Biochemist: The target is a tail assembly chaperone: MSDNNAQNQNDALITDFKARLAERAKSRYPTGTLIRFNRKDDKGVKRKYAALFAAKRWWTTSVVRGIALMSDQQFFDMLASDEVTKVEVATDFQRIK

The starting nanobody, numbered sequentially, is: QVKLEESGGGLVQAGGSLRLSCAASGRTISIYDMGWFRQTPGKERELVAAILAILGGTHYADSVKGRFTISRDNAKSTVYLQMNSLKPEDTAVYYCAALLRYSSTAYWGPGTQVTVSS

In silico complex, binder last:
Amino acid sequence: MSDNNAQNQNDALITDFKARLAERAKSRYPTGTLIRFNRKDDKGVKRKYAALFAAKRWWTTSVVRGIALMSDQQFFDMLASDEVTKVEVATDFQRIK
Amino acid sequence: QVKLEESGGGLVQAGGSLRLSCAASGRTISIYDMGWFRQTPGKERELVAAILAILGGTHYADSVKGRFTISRDNAKSTVYLQMNSLKPEDTAVYYCAALLRYSSTAYWGPGTQVTVSS
Repeated sequence: MSDNNAQNQNDALITDFKARLAERAKSRYPTGTLIRFNRKDDKGVKRKYAALFAAKRWWTTSVVRGIALMSDQQFFDMLASDEVTKVEVATDFQRIK
Repeated sequence: QVKLEESGGGLVQAGGSLRLSCAASGRTISIYDMGWFRQTPGKERELVAAILAILGGTHYADSVKGRFTISRDNAKSTVYLQMNSLKPEDTAVYYCAALLRYSSTAYWGPGTQVTVSS
């Protein structure tokens, strides 16, 4: 029965992992970070969405729906769900004016 | 629900280089904080390098800073650890881990052995 020892080591490693990354969290998402993704609704209809990070929230919308404000936790929980696919982050903008 | 599998370990002389790969299946790795850990017999696993979800900020243990580089290729669902200027004390089993930011559990690969001889 080494499961408790393995779980305790995993808990400590996860805590260290999070602590090391928390020092970087302040610059993790600059205001204006833009993400696109596909999401299926309850009826299986796939829609395209975009989310903008601003004011410590994700401002999430699709082409046909209004804006949903999501905490970072809500956003990551949604991204991890089976109904979300093709998650993309914008990494460059070309000036055209 | 992500499955991780490391490769690229082996035997290398001190001063040499290796590149470890961590291939993920099941989900896009861009939403996970990804890390490389290592463990020697009789010691606890220690974090070596990490790359943040989404924008890819990085972190390194002091003992490997300047010698190791973590990177991610989202199209191949693969995280890499480039290990340069290897030393005998880098000898360990190297594990890849994925953590969804707010989860209390991590996904782990089975590990790959790196042996650095003098």

Structural biologist: All structures and outcomes here are computed, with each edit's effect inferred from a predicted interface rather than measured.

Biochemist: The first step changes the binder's Ile54 to Glu in CDR2, with Tyr102 to Ser and Ser104 to Asn in CDR3. What happens?

Structural biologist: Ile54 sits among the target's Tyr29, Ile35, Phe76 and Val89, Tyr102 hydrogen-bonds to its Asp72, and Ser104 grazes its Ile14 and Lys18. Predicted affinity falls, and no reliable pose emerges. Burying a charge may be costly, but the edits cannot be separated. The start remains our reference, the best design so far.

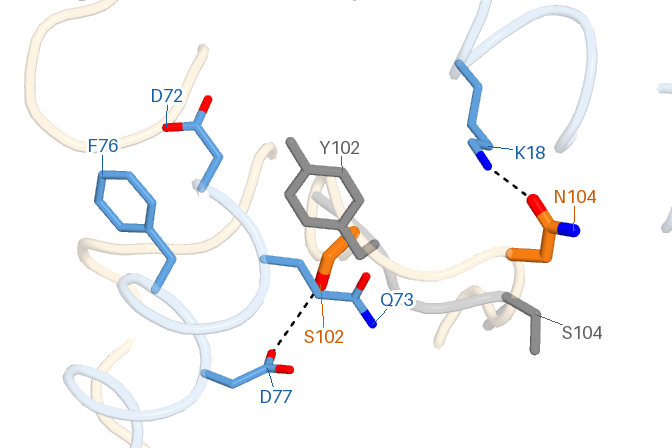
Tyr102 to Ser and Ser104 to Asn (old side chains gray, new orange), with target Lys18, Asp72 and Phe76 in blue. Throughout, dashed lines are the polar contacts of just the one model drawn; the text counts only contacts that most of the models share.

Biochemist: What about Ala50 to Leu in CDR2 and Arg101 to Phe in CDR3?

Structural biologist: Ala50 touches target Leu21, and Arg101 lies against target Phe76. Predicted affinity barely moves, so the reference stays. Leu50 adds target Phe17 and Phe101 adds target Arg28 and Asp72, but binder Leu52 leaves Leu21, possibly offsetting the gains.

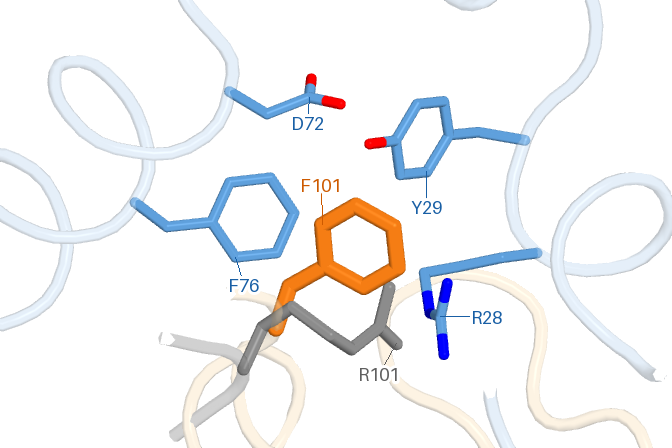
Arg101 to Phe, with target Arg28, Asp72 and Phe76.

Biochemist: And Leu99 to Pro with Ala106 to Gly, both in CDR3?

Structural biologist: Both original residues contact Ile14 on a target helix, where Leu99 also covers Phe17 and Lys18. Predicted affinity falls, leaving the placement uncertain. The pair probably removes hydrophobic surface and disturbs the loop's backbone.

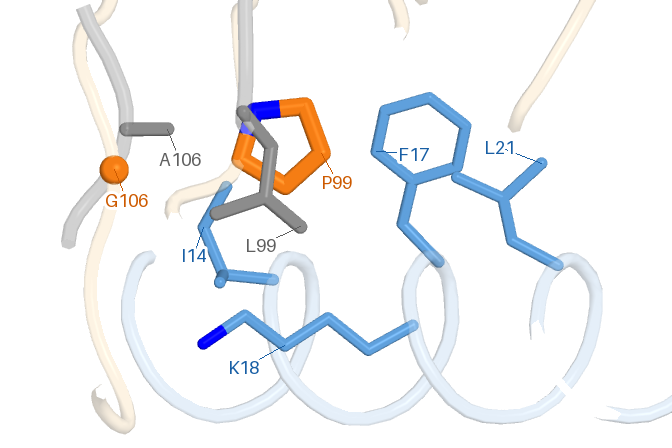
Leu99 to Pro and Ala106 to Gly, with target Ile14, Phe17 and Lys18.

Biochemist: Next come Gly35 to Glu in CDR1, plus Leu55 to Phe and His59 to Thr in CDR2.

Structural biologist: Gly35 skims the target's Phe17, Leu55 rests on its Tyr29 and Pro30, and His59 hydrogen-bonds to its Arg24. This step lowers predicted affinity. Without a dependable pose, I can only suspect that a carboxylate suits Phe17 poorly.

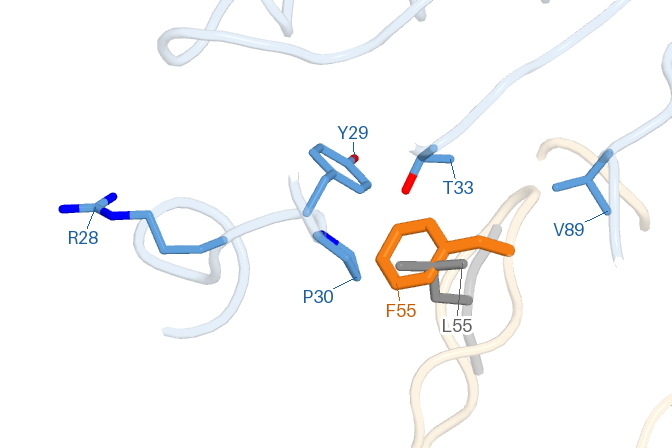
Leu55 to Phe, with target Tyr29, Pro30 and Val89.

Biochemist: How about Ile31 to Thr in CDR1, with Ala53 to Ser and Leu55 to Gly in CDR2?

Structural biologist: Ile31 meets the target's Leu79, Ala80 and Val87, Ala53 its Phe76, and Leu55 its Tyr29 and Pro30. Predicted affinity falls, with no convincing arrangement of the complex. Each edit makes a nonpolar contact residue smaller or more polar, which likely suits this greasy surface less well.

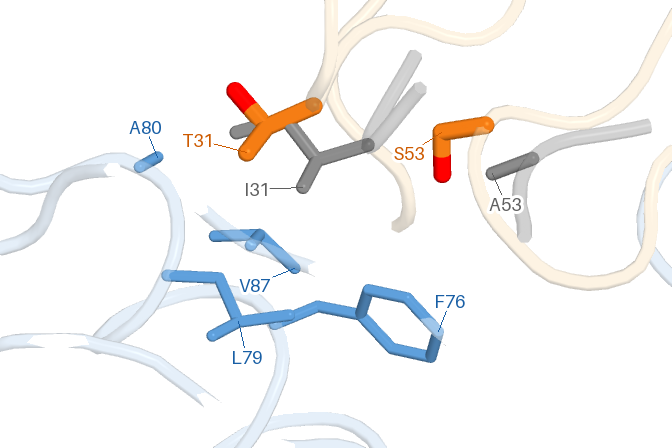
Ile31 to Thr and Ala53 to Ser, with target Phe76, Leu79 and Val87.

Biochemist: Suppose we take Ile54 to Val, His59 to Asn and Tyr102 to Asn.

Structural biologist: Ile54 occupies the target's hydrophobic patch around Phe76, while His59 and Tyr102 bond to its Arg24 and Asp72. Predicted affinity holds about level, and the edits are not kept. Val54 retains the same partners, Asn59 hydrogen-bonds to target Arg20's backbone, and Asn102 to target Gln73. Binder Ile31 and Leu100 pick up Phe76, perhaps compensating for the missing ring.

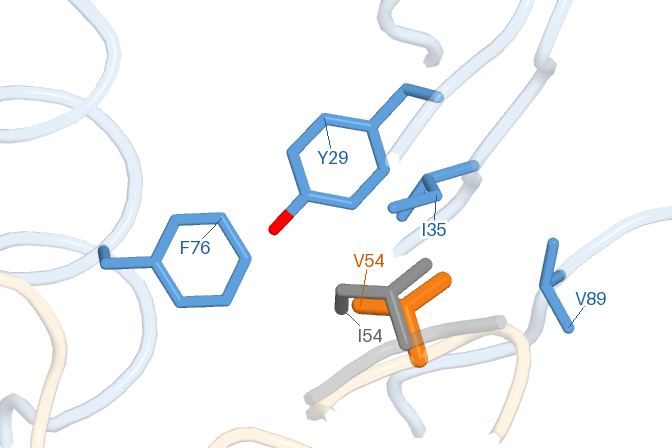
Ile54 to Val, with target Tyr29, Ile35, Phe76 and Val89.

Biochemist: What do Arg27 to Asn and Gly35 to Lys do in CDR1?

Structural biologist: Arg27 forms a salt bridge with target Asp82 and bonds to the backbone of target Ala80; Gly35 lies by target Phe17. Predicted affinity falls, and the pose is unresolved. Either the lost bridge or a long, charged side chain beside Phe17 could be responsible.

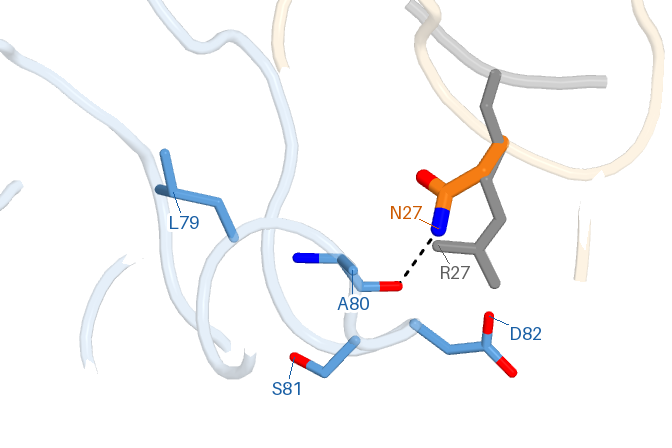
Arg27 to Asn, with target Ala80 and Asp82.

Biochemist: And Gly35 to Pro, with Leu100 to Tyr in CDR3?

Structural biologist: Gly35 hardly reaches target Phe17, and Leu100 touches target Ala80. Predicted affinity rises, making this the reference. Pro35 now presses against Phe17. Tyr100 lies on target Phe76 and hydrogen-bonds to the target's Asp77 side chain, its Phe76 and Asp77 backbone and, through its own backbone, Lys18. Both a compact nonpolar ring and a hydroxyl-bearing aromatic plausibly help, though neither is isolated.

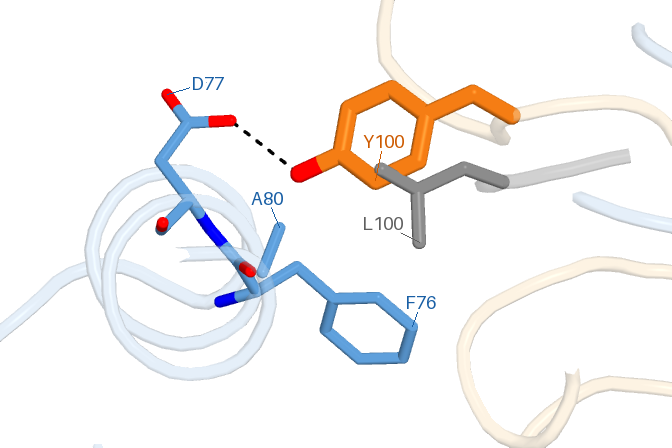
Leu100 to Tyr, with target Phe76, Asp77 and Ala80.

Biochemist: From there, what about Gly56 to Tyr in CDR2 and Tyr102 to Asn?

Structural biologist: Gly56 brushes target Arg28, while Tyr102 spans target Lys26, Asp72, Gln73 and Phe76. There is a fall in predicted affinity. Tyr56 reaches target Arg28 and Tyr29, but Asn102 only bonds to Gln73, and binder Ala53 and Tyr100 lose contacts. Asn102 is tolerated in an earlier combination, so the cost may come from Tyr56 or the changed surroundings.

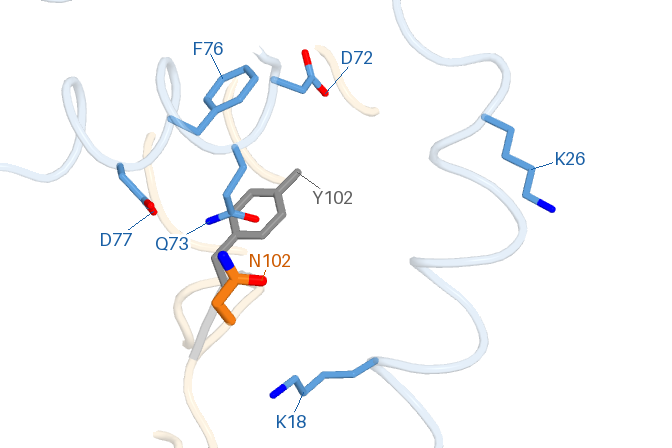
Tyr102 to Asn, with target Asp72, Gln73 and Phe76.

Biochemist: What does Thr28 to Trp do alone in CDR1?

Structural biologist: Thr28 has no lasting contact with the target. With tryptophan, predicted affinity rises, and the edit joins the reference. The indole lies on target Leu79 and Val87, apparently covering hydrophobic surface beyond threonine's reach, although binder Arg101 loses a hydrogen bond to target Tyr29.

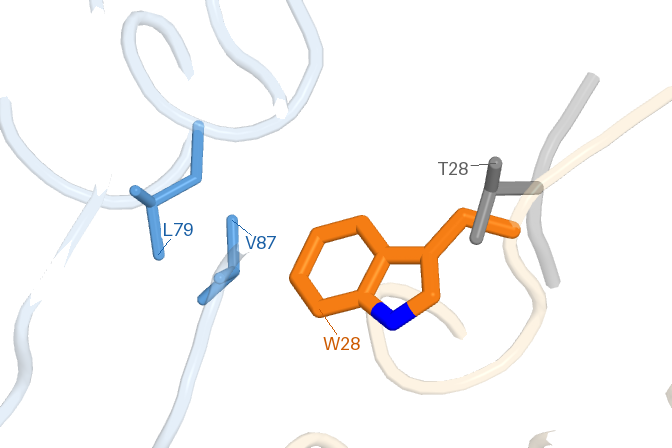
Thr28 to Trp, with target Leu79 and Val87.

Biochemist: Now take Pro35 to Gly together with Leu55 to Gly.

Structural biologist: Pro35 sits on target Phe17, and Leu55 on target Tyr29 and Val89. Predicted affinity falls sharply. Neither glycine keeps that packing, and binder Asp33 and Leu47 also lose Phe17. Lost nonpolar surface and a looser backbone probably both contribute.

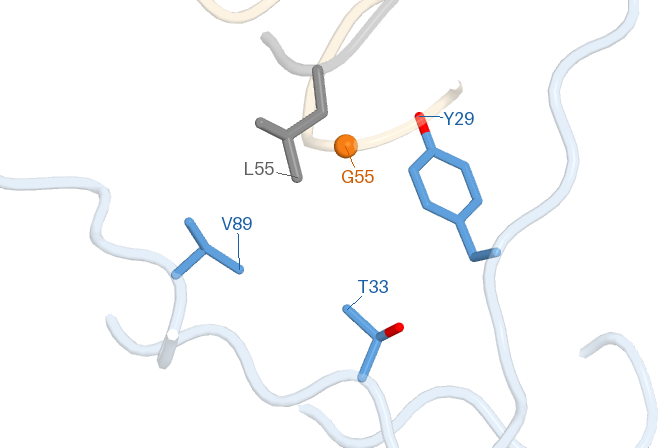
Leu55 to Gly, with target Tyr29, Thr33 and Val89.

Biochemist: How do Leu52 to Ile in CDR2 and Tyr102 to Phe fare?

Structural biologist: Leu52 contacts target Phe17 and Leu21, and Tyr102 hydrogen-bonds to target Asp72. Predicted affinity is essentially unchanged, so the reference stands. Ile52 keeps Leu21, while Phe102 still lies against target Asp72, Gln73 and Phe76. That suggests the tyrosine's hydroxyl is dispensable here.

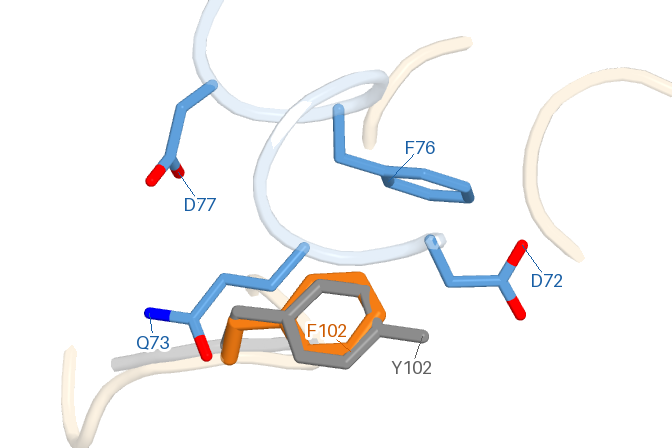
Tyr102 to Phe, with target Asp72, Gln73 and Phe76.

Biochemist: And Pro35 to Arg by itself?

Structural biologist: Pro35 is among the binder residues surrounding target Phe17. The edit brings a steep fall in predicted affinity. Arg35 finds no stable partner, the binder shifts, and its Asp33, Leu47 and Ala50 all lose Phe17. A bulky charge seems incompatible with this cluster, consistent with the steps containing Glu35 and Lys35.

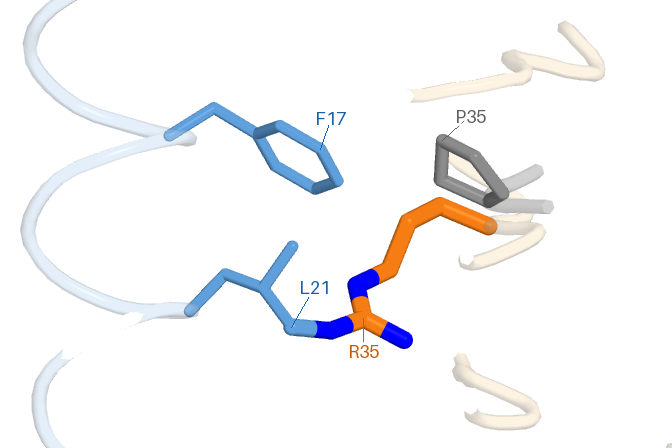
Pro35 to Arg, with target Phe17 and Leu21.

Biochemist: What about Ala50 to Tyr and Ile54 to Leu?

Structural biologist: In the reference, Ala50 touches target Phe17 and Ile54 only target Phe76. Predicted affinity rises, and both edits carry forward. Tyr50 covers the target's Phe17 and Leu21 and hydrogen-bonds to its Arg24, while Leu54 reaches its Tyr29, Phe76 and Leu79. A larger ring and different branching may each fill their patch more fully.

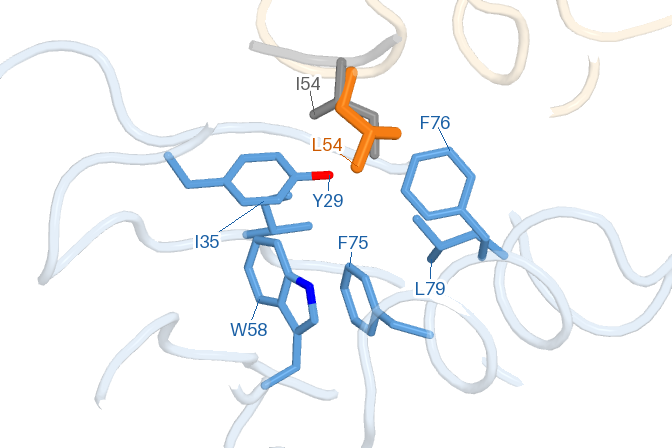
Ile54 to Leu, with target Tyr29, Phe75, Phe76 and Leu79.

Biochemist: Then Leu54 to Ala with Ser104 to Gly?

Structural biologist: Leu54 nestles among target Tyr29, Phe76 and Leu79, whereas Ser104 only grazes target Ile14 and Lys18. Predicted affinity falls a long way. Ala54 misses Leu79, binder Ala53 and Arg101 come off Phe76, and Gly104 remains marginal. An underfilled patch is the likelier cause, though glycine could also loosen CDR3.

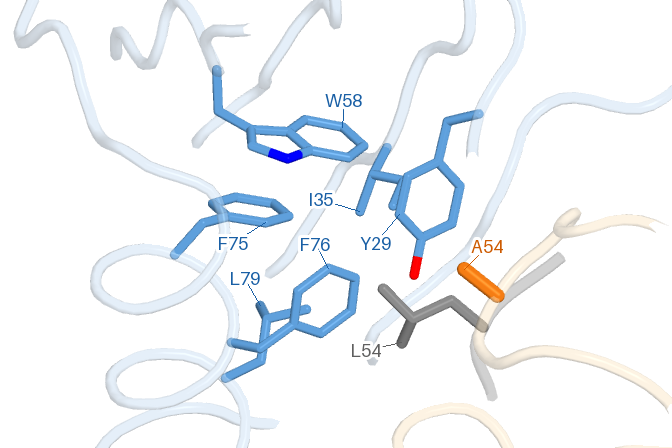
Leu54 to Ala, with target Tyr29, Phe76 and Leu79.

Biochemist: What follows from Ala106 to Val alone?

Structural biologist: Ala106 rests against target Ile14. Predicted affinity falls. Valine keeps that contact, but in the binder's framework Arg45 loses a hydrogen bond to target Asn10 and Trp108 leaves target Leu13. The added bulk may nudge the helix away from them.

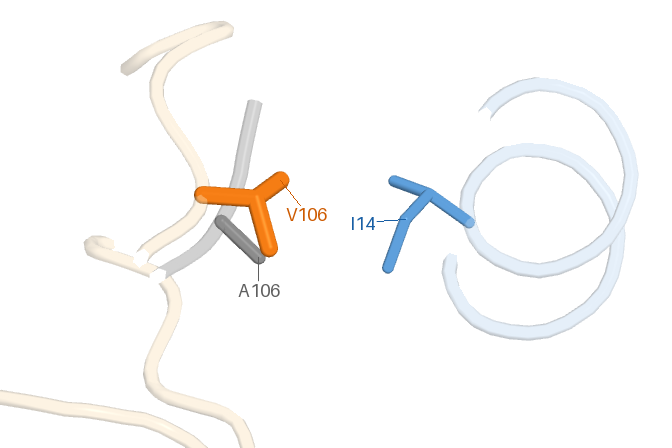
Ala106 to Val, with target Ile14.

Biochemist: How about Asp33 to Ser in CDR1 and Tyr100 to Arg?

Structural biologist: Asp33 lies against target Phe17 and Leu21, and Tyr100 engages target Phe76, Asp77 and Ala80. Here predicted affinity falls heavily. Arg100 forms a salt bridge with Asp77 but gives up Phe76 and the backbone hydrogen bonds. Ser33 scarcely reaches its neighbours, and binder Trp28 slides off target Leu79 and Val87. Charge pairing apparently cannot replace the lost fit.

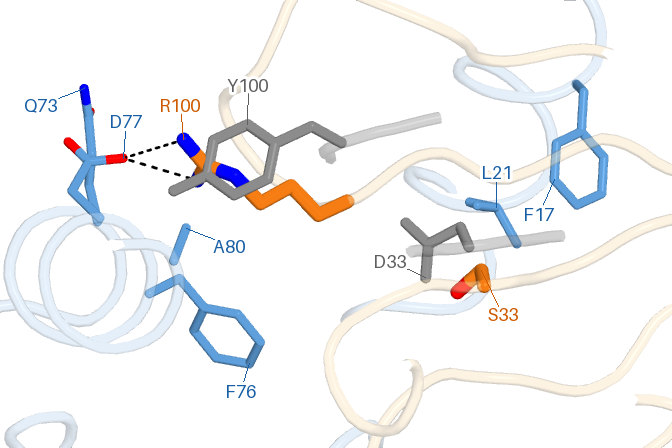
Tyr100 to Arg and Asp33 to Ser, with target Phe17, Leu21, Phe76 and Asp77.

Biochemist: What about Arg27 to Met, with Ala97 to Tyr and Leu99 to Ile in CDR3?

Structural biologist: Arg27 by now only brushes target Ala80, Ala97 has no consistent partner, and Leu99 covers target Ile14, Phe17 and Lys18. Predicted affinity rises, giving a new reference. Tyr97 hydrogen-bonds to the target's Asn10 and lies along its Leu13 and Ile14. Ile99 keeps leucine's partners and Met27 makes no firm contact, so Tyr97 offers a plausible explanation, though the step does not isolate it.

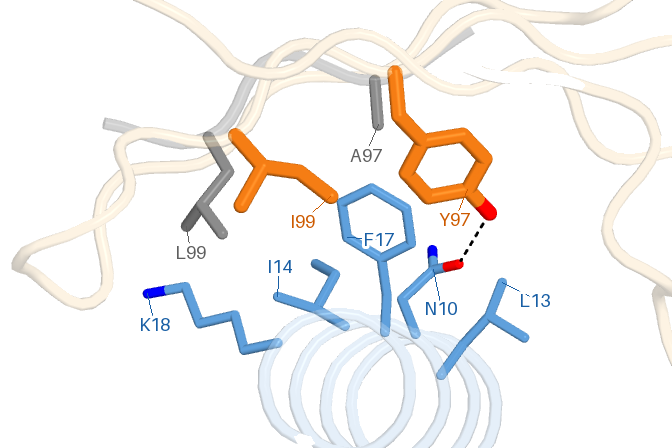
Leu99 to Ile and Ala97 to Tyr, with target Asn10, Leu13, Ile14 and Phe17.

Biochemist: And Ile99 to Tyr with Tyr102 to Ser?

Structural biologist: Ile99 fits against target Ile14, Phe17 and Lys18, and Tyr102 against target Asp72, Gln73 and Phe76. Predicted affinity falls greatly, and no trustworthy pose remains to explain why. Tyrosine might crowd the helix while serine leaves Phe76 less covered.

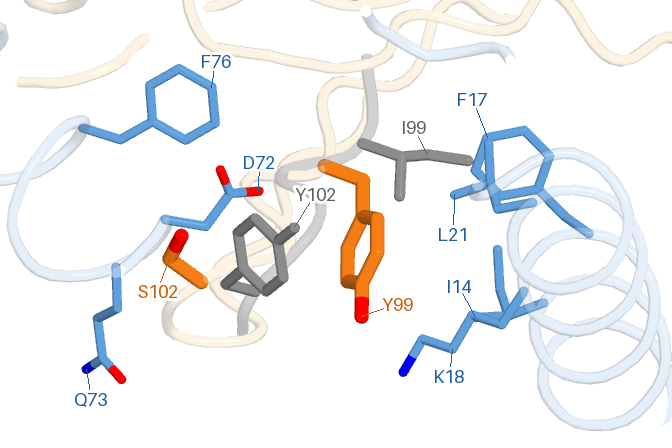
Tyr102 to Ser and Ile99 to Tyr, with target Ile14, Phe17, Asp72 and Phe76.

Biochemist: Which design is best overall?

Structural biologist: The reference carrying Met27, Trp28, Pro35, Tyr50, Leu54, Tyr97, Ile99 and Tyr100. Its interface is confidently modelled, and its predicted affinity is far above the start's. Its sequence is: QVKLEESGGGLVQAGGSLRLSCAASGMWISIYDMPWFRQTPGKERELVAYILALLGGTHYADSVKGRFTISRDNAKSTVYLQMNSLKPEDTAVYYCYAIYRYSSTAYWGPGTQVTVSS

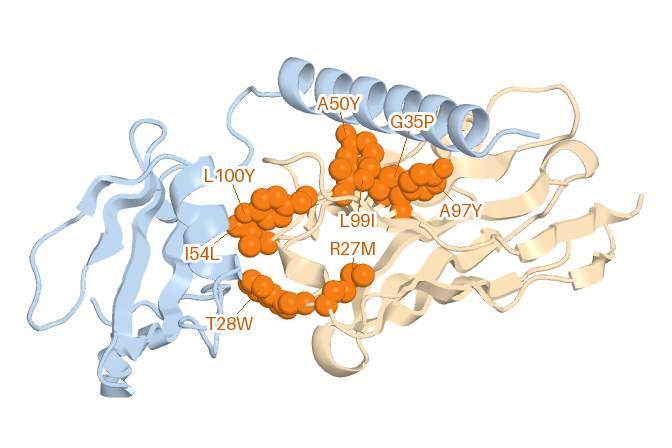
The final complex, with the target pale blue, the binder pale orange and side chains that differ from the start as orange spheres.

Biochemist: So what does this target want from a binder?

Structural biologist: The predictions favor close coverage of two hydrophobic surfaces. Against the target helix bearing Leu13, Ile14, Phe17 and Leu21, they favor proline at binder position 35, an aliphatic residue at 99, alanine at 106, and tyrosines at 50 and 97. Around target Tyr29, Phe76, Leu79 and Val87, they favor tryptophan at binder position 28, leucines at 54 and 55, and a tyrosine at 100 that combines packing with hydrogen bonds. At 102, either tyrosine or phenylalanine serves.

They disfavor charge at 35, trimming 54 or 55 to a tiny side chain, extra bulk at 106, and trading the ring at 100 for a salt bridge. Only positions 28, 35 and 106 are edited alone, so the other preferences are less certain.